The target is a bacterial PaaI family thioesterase.

Target sequence: MVAVESGRIRMRLSLRPEHLAPNGFLHAAVMITLADTACGYGALANLPQGASNFTTVELKCNFLGTARDGAIACDATPVHLGRSTQVWDAEVRDEASGQRLAMFRCTQLVLWPRS

Starting binder: SEFTYTDPNGDYSATIVGTIPTDEEARKEAARYLRMQHRKYRRRAANTDNEDMKAMWRFLAKLAKGFAKEYGLDIDQ

A model of the two together, with the target as the first chain:
Amino acid sequence: MVAVESGRIRMRLSLRPEHLAPNGFLHAAVMITLADTACGYGALANLPQGASNFTTVELKCNFLGTARDGAIACDATPVHLGRSTQVWDAEVRDEASGQRLAMFRCTQLVLWPRS
Amino acid sequence: SEFTYTDPNGDYSATIVGTIPTDEEARKEAARYLRMQHRKYRRRAANTDNEDMKAMWRFLAKLAKGFAKEYGLDIDQ
């Protein structure tokens, strides 16, 4: 059959004061947005041939830690690349320590053109 | 193929590995998606007073445009 082509999406952010919430810790919204965007671009780059688009039908994010400085990296990897659905994982980590800051999983519904 | 974008300040970067659709209809849909993402993030940047969120939205908008350009997709409409 067709060889599975895996896309890898890595996003990196060097933290500056504007990325922090008023309490001095990294905004959860920053982490969710990076993960969701990385998974979305991953899905776009890995759509089955003939598919027209995708839409997110489920997502979950667990916040496991936070950061105040340095850099964070978000890595999105495919878990399942089907004709009807795709499942993507993303992790946000503190780049220096490797500490996991967030885990993200989403399900994309693959959209096909009408005949 | 592989595409890397780094914003001018060096605060954000992204690397994308994937394939470009070869089918004309699929390419149109990919372009539509990336155009929508670009417009969405530009709008969010314009509508917030939070400078850290604004910087993030601007990066994501430029990433969408950079991704489209790297794959030869026209989103400048």
């Amino acid at each position: 059959m067709v060889a599975v082509e895996s896309g890898r999406i890595r996003m990196r952010l060097s933290l500056r004061p504007e990325h922090l919430a008023p309490n001095g810790f990294l905004h959860a919204a920053v982490m969710i947005t990076l993960a969701d965007t990385a998974c979305g671009y991953g899905a776009l780059a890995n759509l089955p041939q003939g598919a027209s688009n995708f839409t997110t039908v489920e997502l979950k994010c667990n916040f496991l830690g936070t950061a105040r400085d340095g850099a964070i990296a978000c890595d999105a990897t495919p878990v399942h690349l089907g004709r009807s659905t795709q499942v993507w994982d993303a992790e946000v980590r503190d780049e220096a320590s490797g500490q996991r800051l967030a885990m993200f999983r989403c399900t994309q519904l693959v959209l096909w053109p009408r005949s | 193929s592989e595409f890397t974008y780094t914003d001018p300040n060096g605060d954000y970067s992204a690397t994308i590995v994937g394939t470009i659709p070869t089918d004309e209809e699929a390419r149109k849909e990919a372009a539509r998606y990336l155009r929508m993402q670009h417009r969405k993030y530009r709008r969010r940047a314009a509508n917030t007073d939070n400078e850290d969120m604004k910087a993030m939205w601007r990066f994501l908008a430029k990433l969408a445009k950079g991704f489209a350009k790297e794959y030869g997709l026209d989103i400048d409409q």

Every structure and binding outcome here comes from prediction, and none has been measured.

## Design 1

With binder Tyr41 to Lys, Trp57 to Gln and Ala64 to Leu, affinity probably sinks below the running best, which is the starting binder. The model cannot place either sequence on the target reliably, so no contacts explain the difference. All three replacements are dropped.

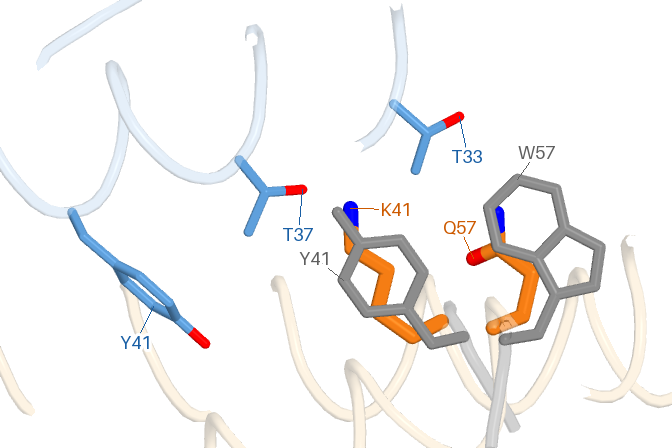
Tyr41 to Lys and Trp57 to Gln near target Thr33, Thr37 and Tyr41, with old side chains gray, new ones orange and target residues blue. Throughout, dashed lines are the polar contacts of just the one model drawn; the text goes by what most predictions agree on, which may be fewer bonds.

## Design 2

From what the model says, binder Tyr33 to Trp likely enhances binding. A well-defined complex now appears, with this first-helix tryptophan resting against target Gly40, Tyr41, Leu44 and Phe54. Glycine leaves room among these largely hydrophobic neighbors, and the broad indole ring plausibly fills it and anchors the binder. This becomes the running best.

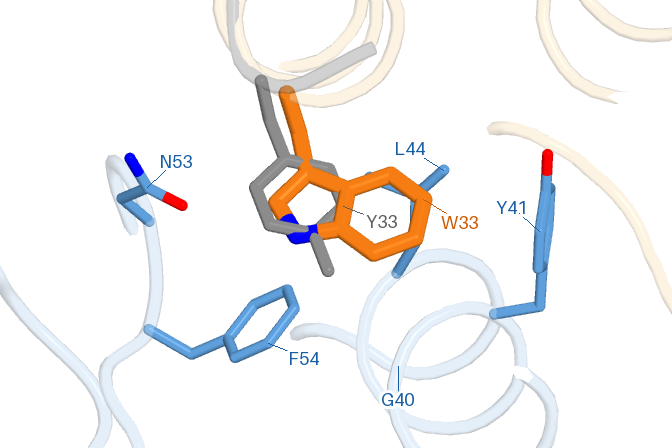
Tyr33 to Trp beside target Gly40, Tyr41, Leu44 and Phe54.

## Design 3

The predicted verdict on binder Thr15 to Val, Asp52 to Lys, Met56 to Leu and Phe67 to His is reduced binding. Position 15 loses its backbone hydrogen bond with target Arg10, and Leu56 keeps target Val30 but no longer reaches Thr33. Lys52 removes a like-charge pairing with target Glu18 and lies against Leu26, while His67 still meets target Tyr41. The losses may outweigh the charge relief, and the set is discarded.

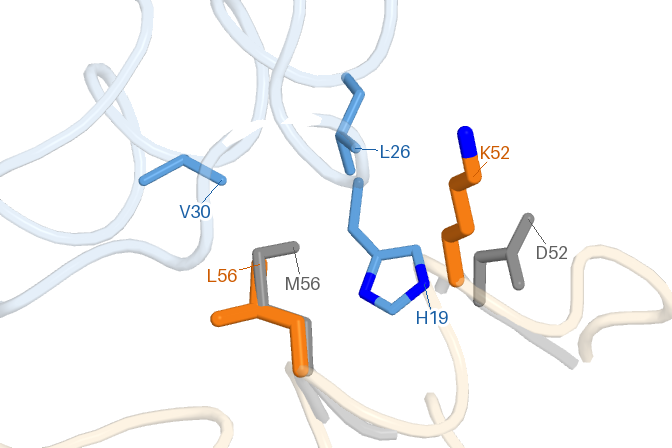
Asp52 to Lys and Met56 to Leu near target His19, Leu26 and Val30, with the old binder overlaid on the new pose.

## Design 4

It would seem that binder Thr19 to Asn with Asp52 to Gly leaves predicted affinity higher. Thr19 only grazed target Ala45, whereas Asn19 forms a backbone hydrogen bond with it. Gly52 removes the acid beside target Glu18 and bonds through its backbone to His19. Binder Asn50 also gains a bond to the Glu18 backbone, although binder Asp11 loses its salt bridge with target Arg16. Either replacement could be responsible, and both are kept.

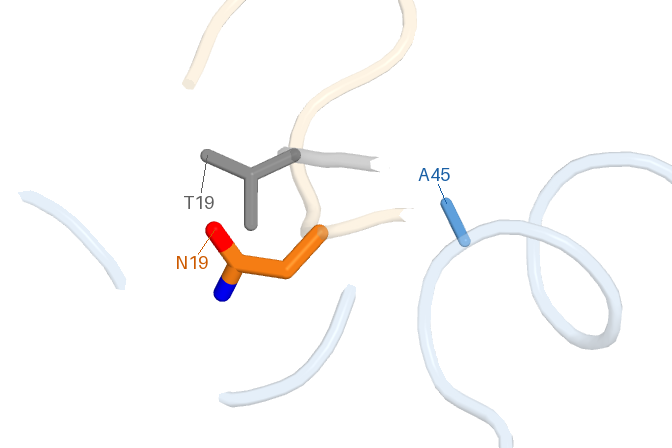
Thr19 to Asn next to target Ala45.

## Design 5

Note on binder Ser13 to Thr, Met56 to Arg and Phe67 to Tyr: predicted binding goes down sharply. The binder no longer has a dependable placement. Previously, Ser13 paired with the backbone of target Arg12, Met56 lay against target Leu13, Val30 and Thr33, and Phe67 met target Tyr41 and Leu44. Putting a charge into methionine's mostly nonpolar site is a likely but unproven culprit. None is kept.

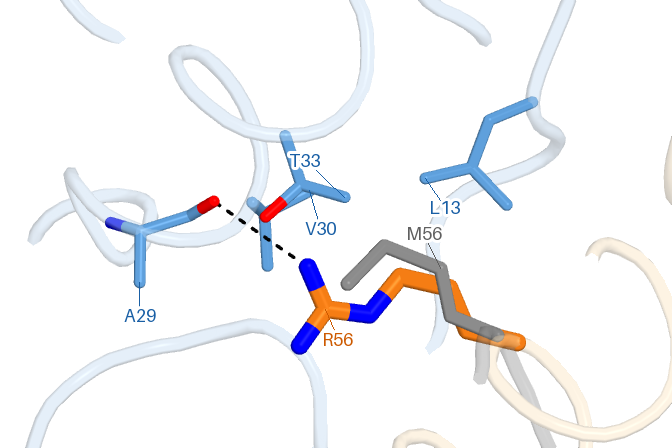
Met56 to Arg among target Leu13, Ala29, Val30 and Thr33.

## Design 6

The binder Val17 to Gly variant's affinity probably rises above the running best. This strand position gives up side-chain contact with target Arg8, retains their backbone pairing and adds a backbone hydrogen bond to target Asn46. Glycine's small size and flexibility may let the end of the strand settle closer. It carries forward.

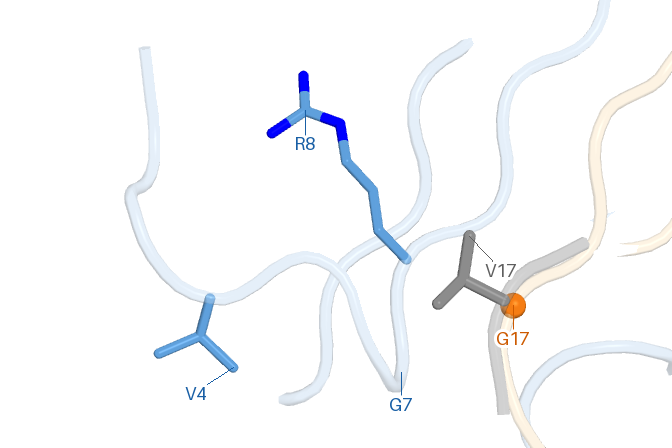
Val17 to Gly near target Val4, Gly7 and Arg8.

## Design 7

The model suggests that binder Glu51 to Asn likely has no effect on binding. Glutamate only brushes target Arg16 and Glu18, and asparagine only brushes Glu18, so the charge seems to matter little at this fringe position. Glu51 stays.

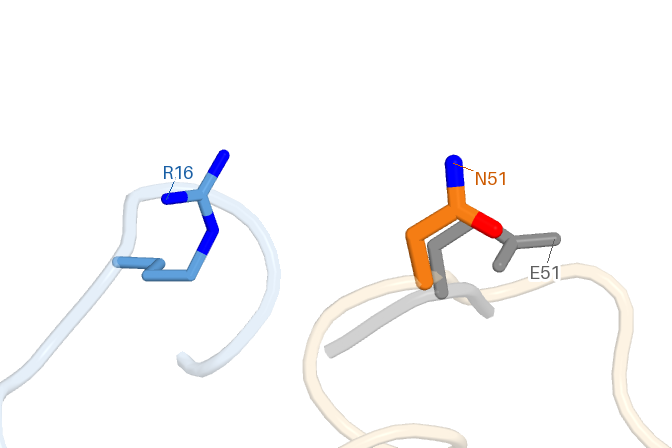
Glu51 to Asn near target Arg16.

## Design 8

The computed verdict on binder Met53 to Arg is reduced binding. Arginine trades methionine's contact with target Val30 for a hydrogen bond to His27, and binder Met56 loses touch with target Leu13. Even with binder Asp11 regaining its salt bridge to target Arg16, the polar gains apparently cannot repay the lost hydrophobic packing. Met53 is retained.

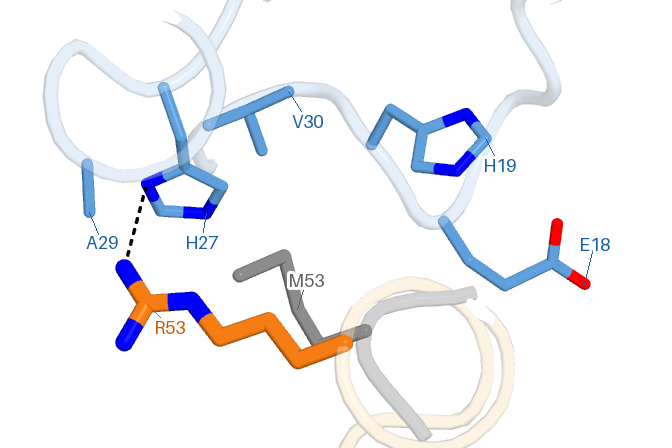
Met53 to Arg near target His27, Ala29 and Val30.

## Design 9

Binder Phe67 to Met would seem to leave predicted affinity where it was. Both side chains lean on target Tyr41, which suggests that a flexible nonpolar chain serves about as well as a ring. The running best keeps Phe67.

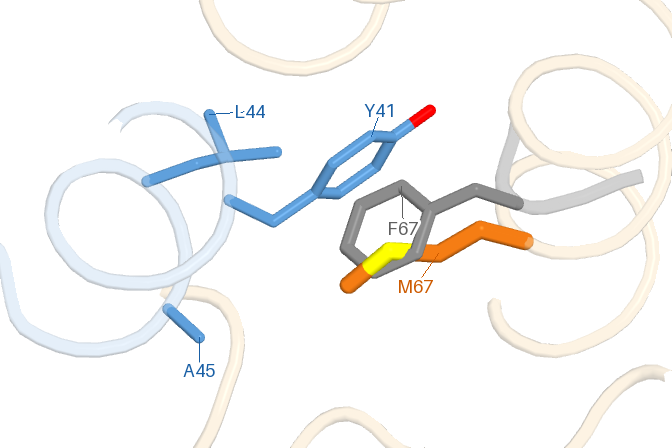
Phe67 to Met beside target Tyr41, Leu44 and Ala45.

## Design 10

Note on binder Asn19 to Ile: modelled binding drops steeply. The backbone hydrogen bond with target Ala45 fades to a glancing contact, and a new one between binder Gly18 and target Ser6 does not compensate. Threonine also missed the Ala45 bond, so this loop may need a backbone shape that asparagine adopts more readily. Asn19 stays.

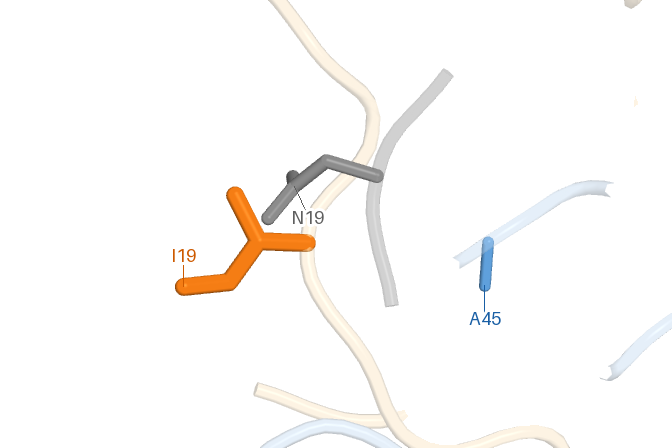
Asn19 to Ile next to target Ala45.

## Design 11

With binder Trp33 to Tyr, affinity probably falls below the running best. Tyrosine still touches target Tyr41, Leu44 and Phe54 but misses Gly40, and binder Ala64 loses its backbone hydrogen bond to target Tyr41. The Asp11 salt bridge to target Arg16 returns without rescuing the design. This reversal supports the idea that the larger ring fills the site better, and Trp33 remains.

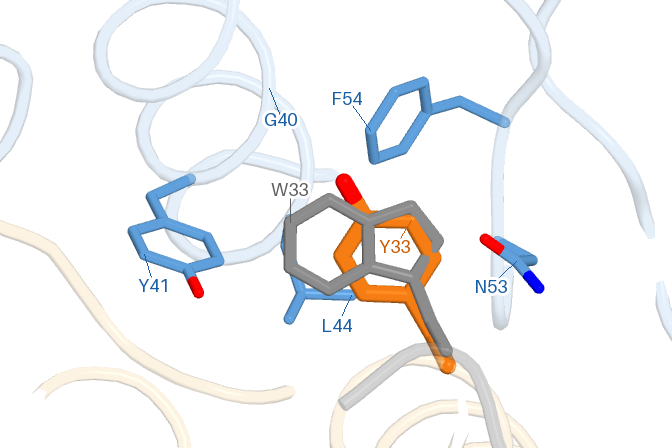
Trp33 to Tyr beside target Gly40, Tyr41, Leu44 and Phe54.

## Design 12

According to the model, binder Asp11 to Thr, Asn50 to Phe and Leu63 to Tyr likely diminish binding greatly. Thr11 keeps only the backbone pairing with target Ser14. Phe50 touches target Glu18 and His27 but cannot supply asparagine's side-chain hydrogen bond, while Tyr63 meets target Tyr41 as leucine did. Bonds to target His19, Thr37 and Asn46 also vanish, so the added packing elsewhere seems a poor trade. The set is dropped.

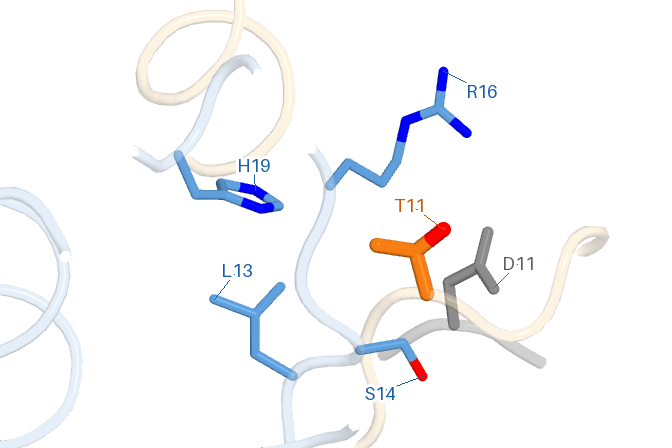
Asp11 to Thr near target Leu13, Ser14, Arg16 and His19.

## Design 13

The predicted verdict on binder Ala14 to Trp, Asn19 to Met and Ala30 to Trp is greatly reduced binding. Trp14 extends beyond target Met11 to Thr37, and Trp30 beyond target Leu44 to Ala45. However, Met19 loses the Ala45 backbone bond, as isoleucine did, and hydrogen bonds to target Ser14 and Asn46 disappear. Crowding may contribute, though the change at 19 could suffice. None carries forward.

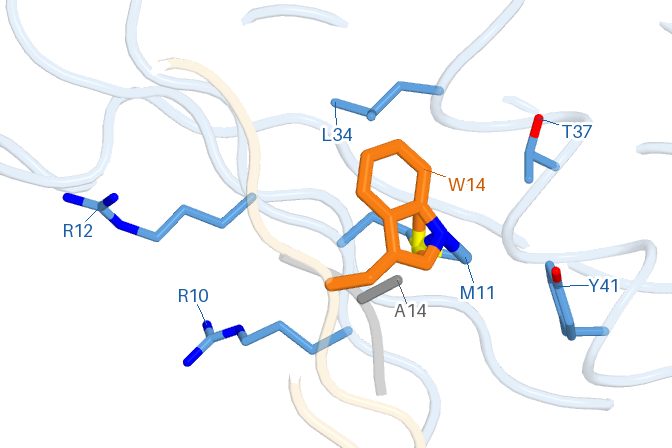
Ala14 to Trp near target Met11, Thr37 and Tyr41.

## Design 14

It would seem that binder Asp11 to Glu, Ala14 to Leu and Glu51 to Gln leave predicted affinity much lower. Glu11 forms a salt bridge with target Arg16 but has less contact with Ser14, and Gln51 remains peripheral. Leu14 reaches past target Met11 to Tyr41, while binder Ala64 loses its bond to that tyrosine and Met56 loses target Leu13. Extra bulk at 14 may be displacing the second helix. All are discarded.

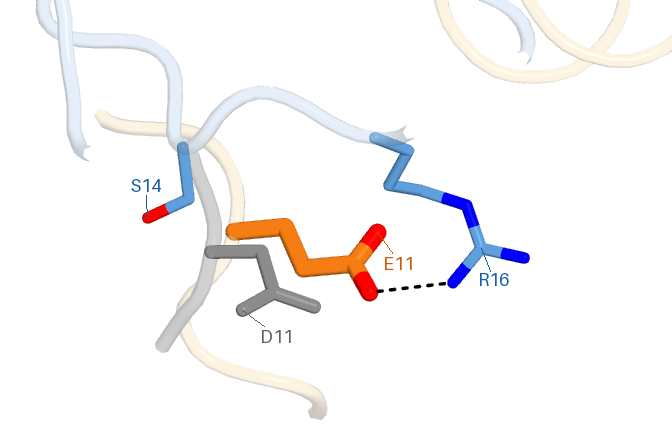
Asp11 to Glu beside target Ser14 and Arg16.

## Design 15

Note on binder Glu29 to Asp, Gln37 to Glu and Met53 to Phe: predicted binding goes up. The shorter Asp29 gains a hydrogen bond to target Ser52, where glutamate simply lay against Ser52 and Asn53. Phe53 spreads across target His27, Ala29 and Val30, whereas methionine met only Val30. Position 37 has no lasting target contact either way. The new bond and the broader nonpolar contact could each help, and all three replacements are kept.

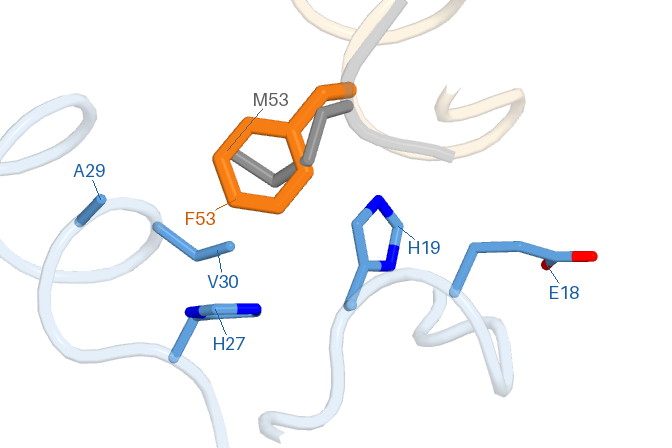
Met53 to Phe against target His27, Ala29 and Val30.

## Design 16

With binder Asp11 to Glu, Tyr12 to Met, Glu25 to Ala and Trp57 to Tyr, affinity probably climbs above the running best. The longer Glu11 bridges to target Arg16 while hydrogen bonding with Ser14. Met12 takes over tyrosine's contact with target Leu13, and position 25 stays clear of the target. Tyr57 largely withdraws from target Thr33, which binder Tyr41 now touches. Credit cannot be divided, but Glu11 alone is unlikely to explain the large loss in design 14. All four carry forward.

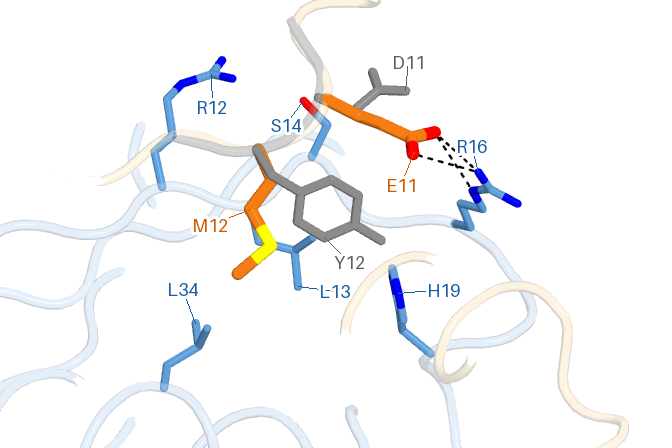
Asp11 to Glu and Tyr12 to Met near target Leu13, Ser14 and Arg16.

## Design 17

From what the model says, binder Tyr71 to Gln likely strengthens binding. Neither side chain holds a contact with the target, so the effect is presumably indirect. Binder Asp23 gains hydrogen bonds to target Gln49 and the Gly50 backbone, and binder Ala26 settles against target Ser52, while binder Ile16 leaves target Ile9. This becomes the running best.

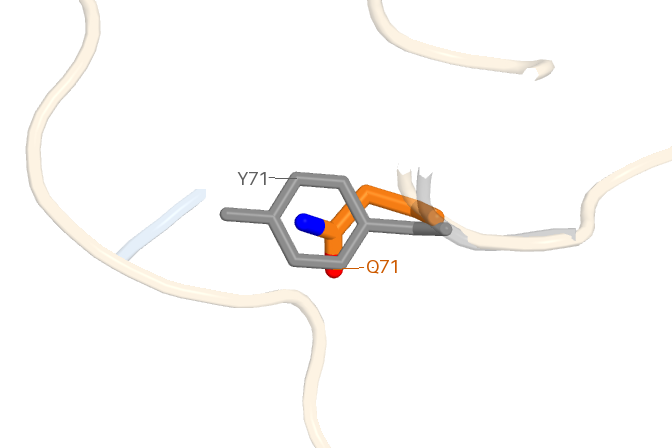
Tyr71 to Gln, with no target residue close enough to draw.

## Design 18

The modelled verdict on binder Ala14 to Glu is reduced binding. Glutamate touches target Ile9 as well as Met11, putting a charge against nonpolar side chains. Binder Leu60 loses target Met11, binder Tyr41 loses Thr33, and binder Asp29 loses Asn53. The site appears to suit something small and uncharged, and Ala14 stays.

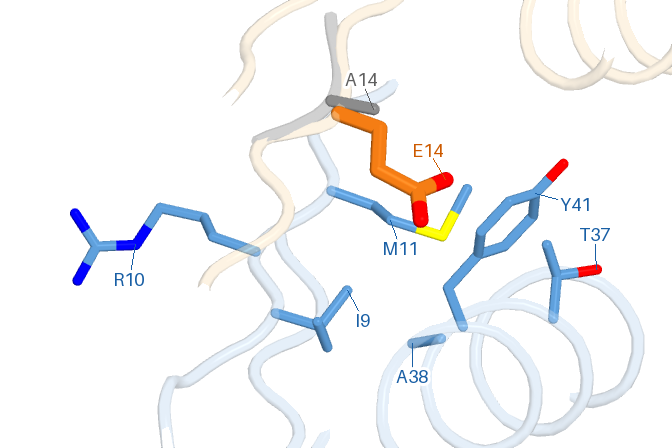
Ala14 to Glu near target Ile9, Arg10 and Met11.

## Design 19

Binder Ala14 to Asp, Tyr41 to Trp, Glu51 to Gln and Leu63 to Gln would seem to leave predicted affinity far lower. Asp14 scarcely reaches target Met11. Trp41 keeps target Thr33 but, lacking tyrosine's hydroxyl, loses the hydrogen bond to Thr37. Gln63 sets a polar group against target Tyr41, and Gln51 stays marginal. Several losses may add up, and the set is dropped.

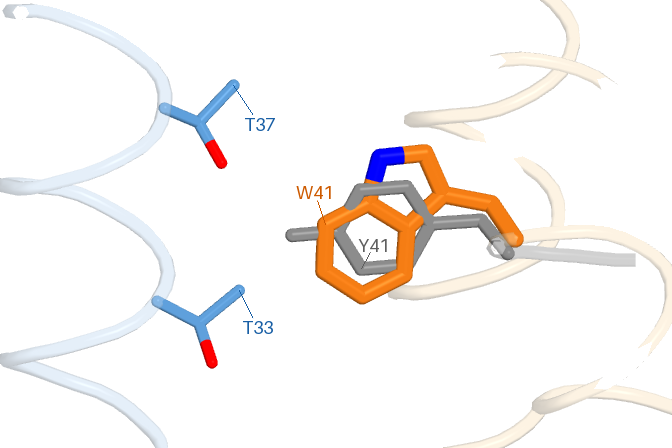
Tyr41 to Trp beside target Thr33 and Thr37.

## The overall best and what the predictions favor

Design 17 is the overall best, with a confidently modelled interface and far better predicted binding than the start.

Final binder: SEFTYTDPNGEMSATIGGNIPTDEAARKDAARWLRMEHRKYRRRAANTDNEGFKAMYRFLAKLAKGFAKEQGLDIDQ

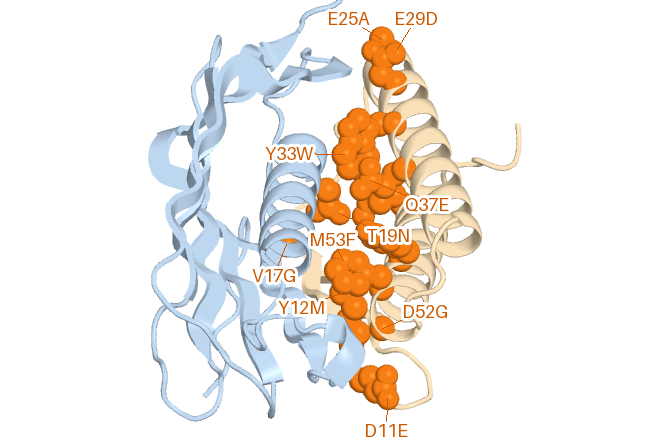
The final complex, with the target pale blue, the binder pale orange and side chains that differ from the start as orange spheres.

The predictions favor a binder whose residues 11 to 17 pair backbone to backbone with the target strand from Arg8 to Ser14. Binder position 14 does best as alanine, since every design with a larger or charged residue there fares worse. Gly17 and Asn19 allow backbone bonds to target Asn46 and Ala45, and nonpolar replacements at 19 are best avoided.

On the binder's helices, the clearest preference is Trp33 against target Gly40, Tyr41, Leu44 and Phe54. Nonpolar side chains suit binder positions 53 and 56 around target Val30, where designs with arginine do poorly. Binder Leu63 and Phe67 cover target Tyr41, with methionine an acceptable alternative at 67.

The favored designs also keep binder Tyr41 bonded to target Thr37, Asp29 to Ser52, Asp23 to Gln49 and Asn50 to the Glu18 backbone, with no acid at binder position 52. A salt bridge to target Arg16 appears in both better and worse designs, so the predictions give no reason to pursue it at the expense of hydrophobic packing or backbone hydrogen bonds.